Side-chain requirements of a minibinder directed against YoeB

The starting design is a 69-residue minibinder modelled against the putative bacterial mRNA interferase YoeB.

Target sequence: MKLVWTLSSWDDYEFWQRTDARMVEKINDLIRNAKRTPFAGLGKPEPLKGDMAGYWSRRITAEHRFVYRVSGSGSEQRLEVIQCRFHYQ

Starting sequence: MKTLLEKLEEDYKKYGFYDENDNPVSFEELKKSIASAKDGDLIIFRMKKKPPIEFRMMKEDIKRIKKEL

The binder's second strand lies alongside the target's N-terminal strand, with binder E54 and R56 forming backbone hydrogen bonds to target W5. Along this binder strand, I53 rests against target W10, E54 against V4, and F55 against W5, T6, L7 and W10, while M58 in the following loop meets T6. Binder L4, L8 and D61 gather around target L7. Salt bridges join binder K7, E20 and R56 to target D11, R78 and E80, respectively, and binder R46 and R56 lie near the like charges of target K2 and R69.

All structures and effects described here are computed, and none has been confirmed by experiment. Each variant is made from the running best and compared with it.

1. Think of E54K as a predicted downgrade to binding. The binder's glutamate lies against target V4 while its backbone pairs with W5; with lysine, the binder cannot be placed reliably. Charge reversal may be unfavorable where binder R46 and target K2 already bring positive charges together, although no dependable new contacts are available to support this. E54 is retained.

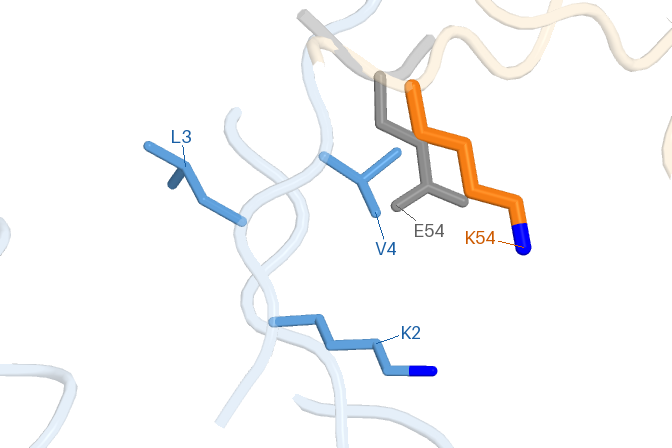
E54K beside target K2, L3 and V4, with the old side chain in gray, the new one in orange and target residues in blue. These views use one predicted model apiece and draw its polar contacts as dashes; the description keeps to bonds found in a majority of the models.

2. Following I53V, this binder is expected to bind the target less tightly. Isoleucine on the second strand touches target W10, whereas the valine variant has no well-defined docking arrangement. Valine keeps the branched shape but is one carbon smaller, which suggests that reach toward the indole ring matters. The starting design remains the running best.

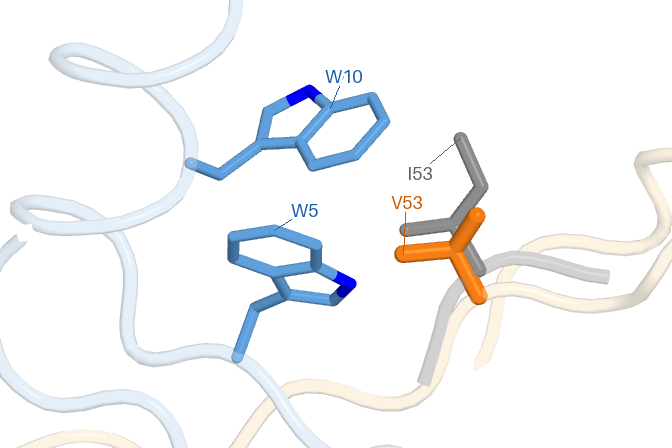
I53V with target W5 and W10.

3. The short version for Y18L: likely better binding in the model. Neither side chain at this binder loop position makes sustained contact with the target. Elsewhere, however, binder F45 and M57 now meet target L7, and binder M47 meets W10. Leucine may act indirectly, letting the binder settle so that more of its nonpolar surface covers these two hydrophobic residues. Y18L is carried forward.

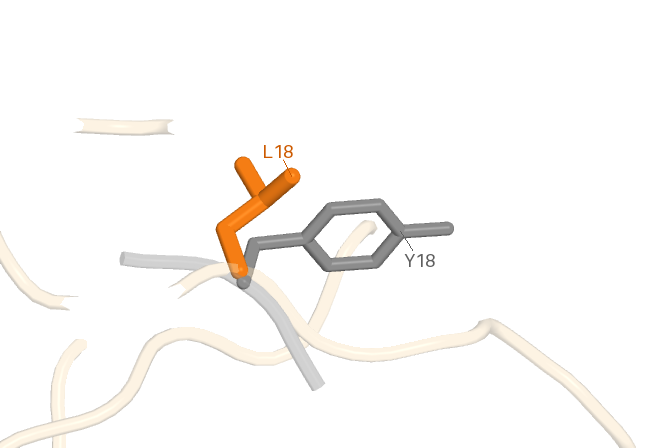
Y18L, with no target residue near enough to be drawn.

4. When M58F is applied, predicted binding to the target should weaken sharply. Phenylalanine in this loop still touches target T6, but nearby binder R56 loses its salt bridge to E80 and shifts from the vicinity of R69 toward target V4 and R78. The rigid ring plausibly displaces the arginine, leaving it beside another positive charge without its acidic partner. The mutation is discarded.

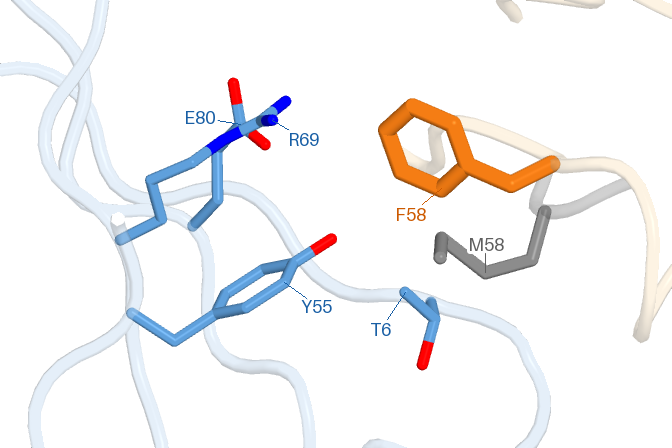
M58F among target T6, Y55, R69 and E80.

5. Model output for F55S: severely impaired binding to the target. From the binder's second strand, phenylalanine spans target W5, T6, L7 and W10, and with serine no reliable complex emerges. A small polar side chain presumably leaves this largely hydrophobic surface uncovered, removing a central anchor. The running best keeps F55.

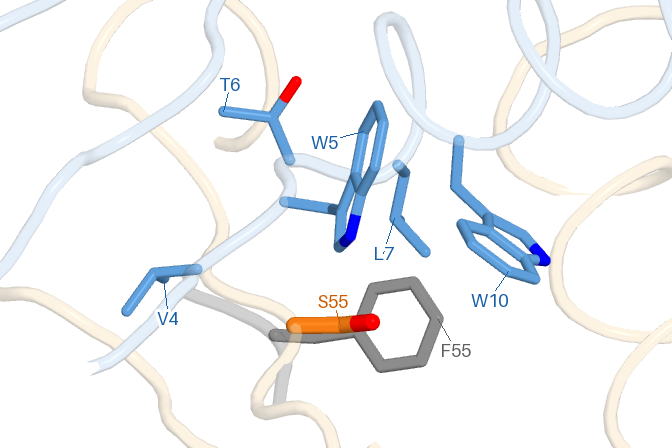
F55S facing target V4, W5, T6, L7 and W10.

6. F55Y is predicted, relative to the running best, to be highly detrimental to binding the target. Tyrosine preserves the ring that lies against target W5, T6, L7 and W10, yet the binder's placement again becomes uncertain. The added hydroxyl may not fit, or may be buried without a hydrogen-bond partner. Together with the serine variant, this suggests a need for a side chain both large and nonpolar, and F55 stays.

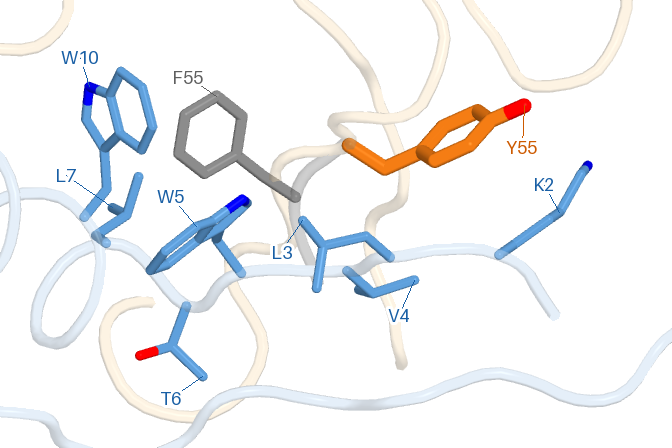
F55Y laid onto the earlier design's pose, near target residues including W5, T6, L7 and W10.

7. Think of R56P as a major downgrade to predicted binding. The binder's arginine supplies a backbone hydrogen bond to target W5 and a salt bridge to E80, and the proline variant yields no trustworthy binding geometry. Proline has no amide hydrogen, fits poorly in strands and carries no charge, so it could disrupt both interactions. Their separate contributions cannot be resolved here, and R56 is kept.

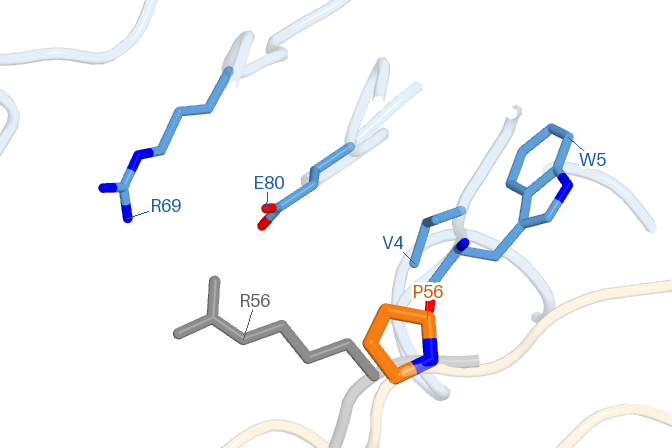
R56P superimposed on the earlier design's pose, with target V4, W5, R69 and E80.

8. Following K7N, this binder is expected to bind the target much less tightly. On the binder's first helix, the salt bridge to target D11 gives way to a hydrogen bond. In addition, binder M58 leaves target T6, and binder R56 moves from E80 and R69 toward V4 and R78. The shorter, neutral asparagine probably tethers the helix less effectively, with consequences across the interface. A similar shift of R56 accompanies M58F, hinting that its pairing with E80 is valuable. K7N is set aside.

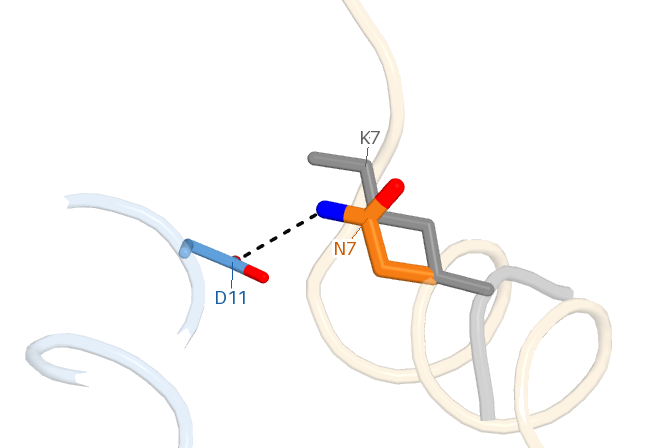
Binder mutation K7N opposite target D11.

9. The short version for Y15H: binding is predicted to improve. This position on the first helix has no persistent target contact as either tyrosine or histidine, and the only change elsewhere is that binder M57 no longer touches target L7. The contacts do not explain the gain. Y15H joins Y18L in the running best.

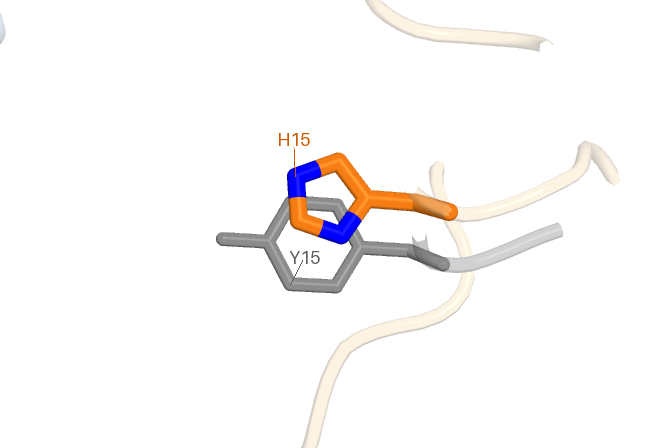
Y15H, with no target residue within drawing distance.

10. When I53M is applied, the modelled association with the target should weaken. In the running best, binder I53 touches both W5 and W10 of the target. Methionine preserves these contacts, but binder M47 loses its hold on W10. Since the shorter valine and the longer, more flexible methionine both fare worse, the particular size and shape of isoleucine appear to suit this strand position. I53 is retained.

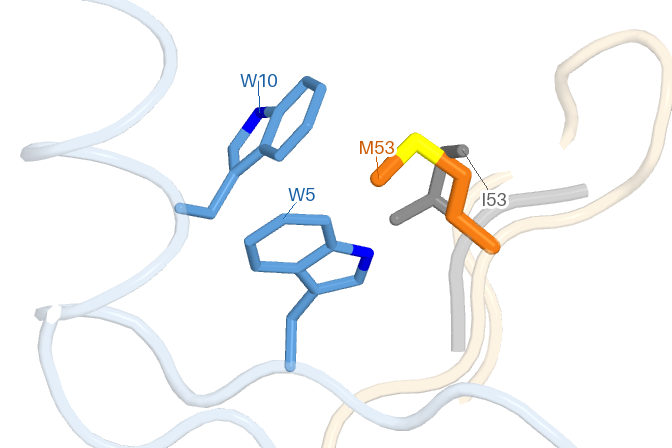
I53M alongside target W5 and W10.

11. Model output for E54K, now in the Y15H/Y18L background: impaired binding to the target. Lysine keeps the contact with target V4 and the backbone bond to W5. Around it, binder M47 parts from W10 and I53 from W5, while binder L42 gains V4 and M57 regains L7. Binder R46 moves away from target K2, but R56 comes close to target R78. The repeated result is consistent with this basic part of the target disfavoring an additional positive charge. The running best is unchanged.

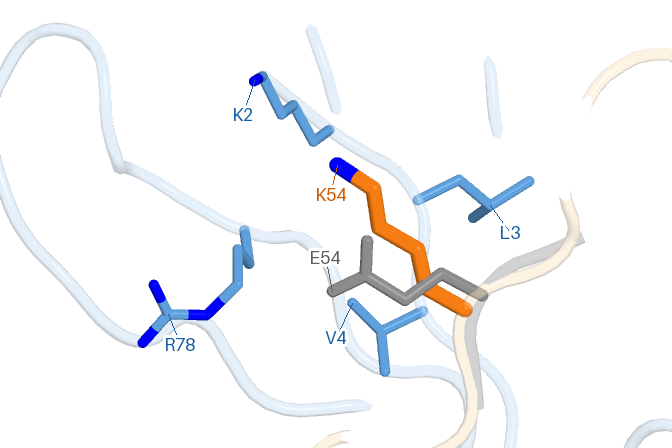
E54K with target K2, L3, V4 and R78.

12. E54W is likely, relative to the running best, to be very detrimental to computed binding. Tryptophan maintains the contacts with target V4 and W5 and adds one with K2, while binder I53 loses W5 and binder R46 withdraws from K2. The extra contact apparently does not compensate for removing a negative charge and inserting a bulky ring. As with lysine, the model prefers glutamate, which stays.

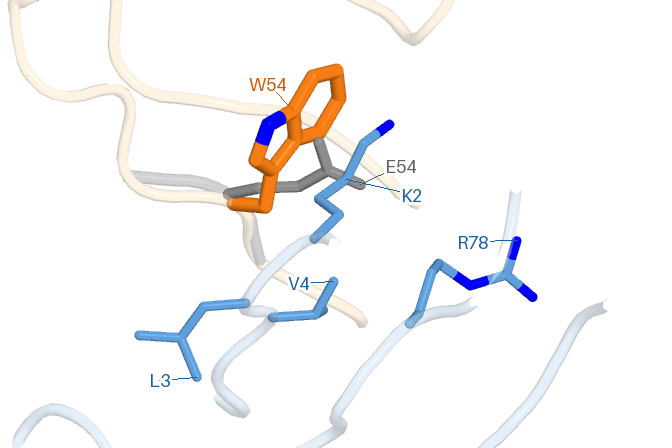
E54W next to target K2, L3, V4 and R78.

13. Think of F17Y as a roughly neutral mutation for predicted binding. Neither aromatic residue in this binder loop engages the target steadily. Binder L8 recovers a contact with target L7, without appreciable benefit. The hydroxyl that is so costly at binder position 55 seems tolerable away from the interface, but the mutation is not adopted.

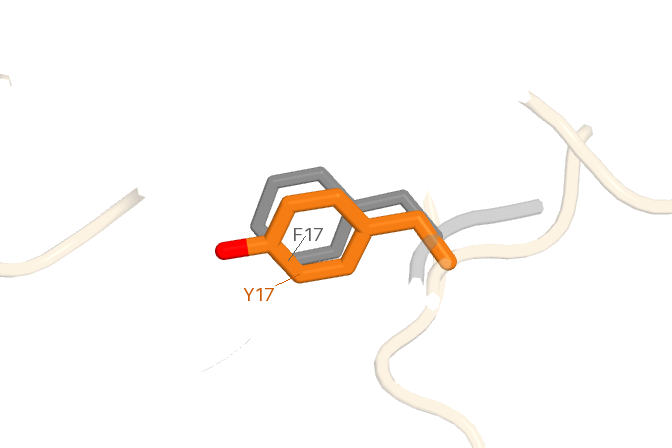
F17Y, with no target residue close enough to appear.

14. Following K49M, this binder is expected to bind the target about as tightly as the running best. Both lysine and methionine at this loop position lack lasting target contacts, and the rest of the interface is unaltered. The positive charge here therefore seems to contribute little to recognition. K49 remains.

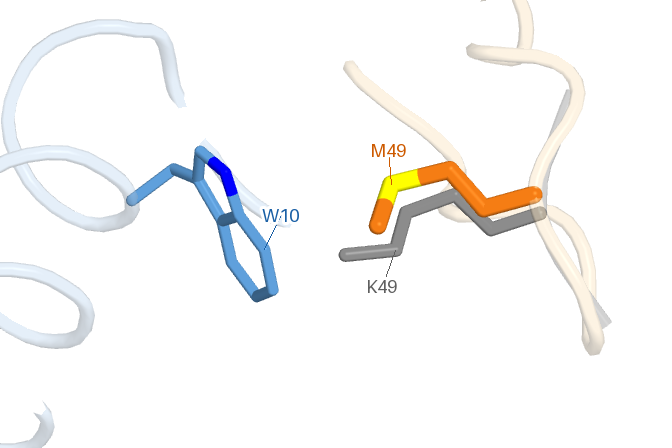
K49M shown with target W10.

15. The short version for D61E: likely better binding, as computed. Aspartate on the binder's third helix simply rests against target L7. Glutamate keeps that contact and adds hydrogen bonds to the backbone of target L7 and S8. Its extra methylene plausibly lets the carboxylate reach the start of the target helix, where exposed amide groups favor a negative charge. Binder M57 also returns to L7 as binder L4 leaves it. D61E is carried forward.

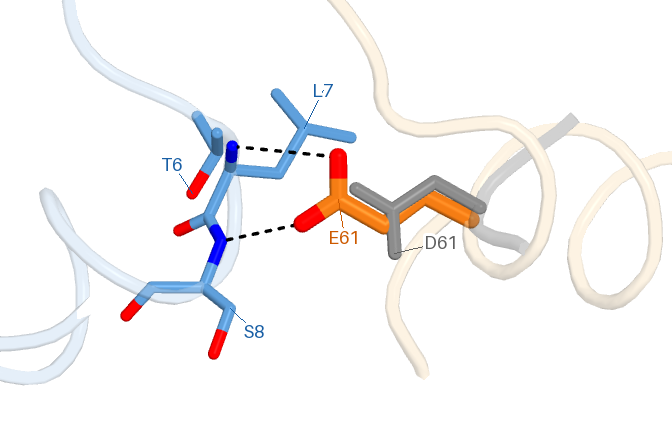
D61E beside target T6, L7 and S8.

16. When M58D is applied, predicted binding should persist essentially unchanged. The binder's loop methionine lies against target T6 and I82, whereas aspartate only grazes T6. This packing thus appears dispensable, supporting the inference that phenylalanine fares badly here through its bulk and its effect on R56. The running best keeps M58.

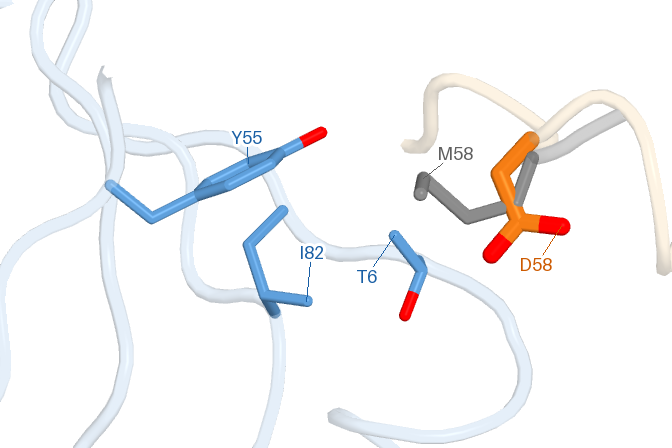
M58D near target T6, Y55 and I82.

The best design overall is Y15H/Y18L/D61E. It is predicted to bind far better than the starting design, and its interface is modelled with confidence.

Final sequence: MKTLLEKLEEDYKKHGFLDENDNPVSFEELKKSIASAKDGDLIIFRMKKKPPIEFRMMKEEIKRIKKEL

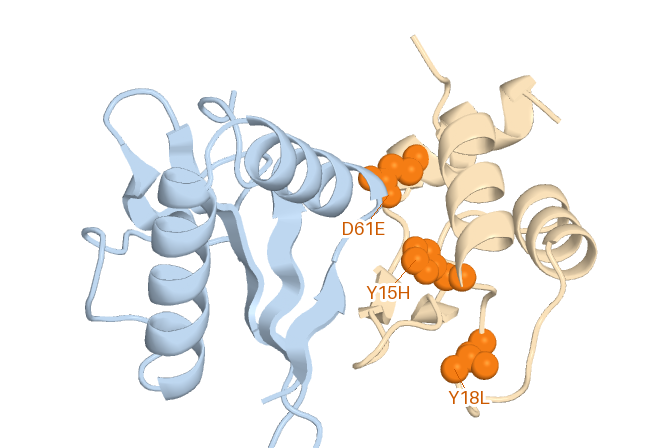
The whole final complex, with the target in pale blue, the binder in pale orange and the side chains that differ from the start as orange spheres.

Against YoeB, the predictions favor a binder strand that pairs with the backbone of target W5 and presents closely fitting nonpolar side chains to W5, L7 and W10. On the binder, this means phenylalanine at position 55, in preference to serine or tyrosine, and isoleucine at 53, in preference to valine or methionine. Binder F45, M47 and M57 extend this hydrophobic cover.

Around that core, the predictions favor complementary charges. In the final model, binder K7 pairs with target D11 and E14, binder R56 with E80, and binder E54 with R78, while glutamate at binder position 61 is long enough to reach the backbone of L7 and S8. Histidine at 15 and leucine at 18 are also preferred, apparently for indirect reasons, and positions 17 and 49 tolerate the substitutions examined. The changes to avoid on the binder are a short neutral residue at 7, a positive charge or large ring at 54, a polar group at 55, proline at 56 and aromatic bulk at 58.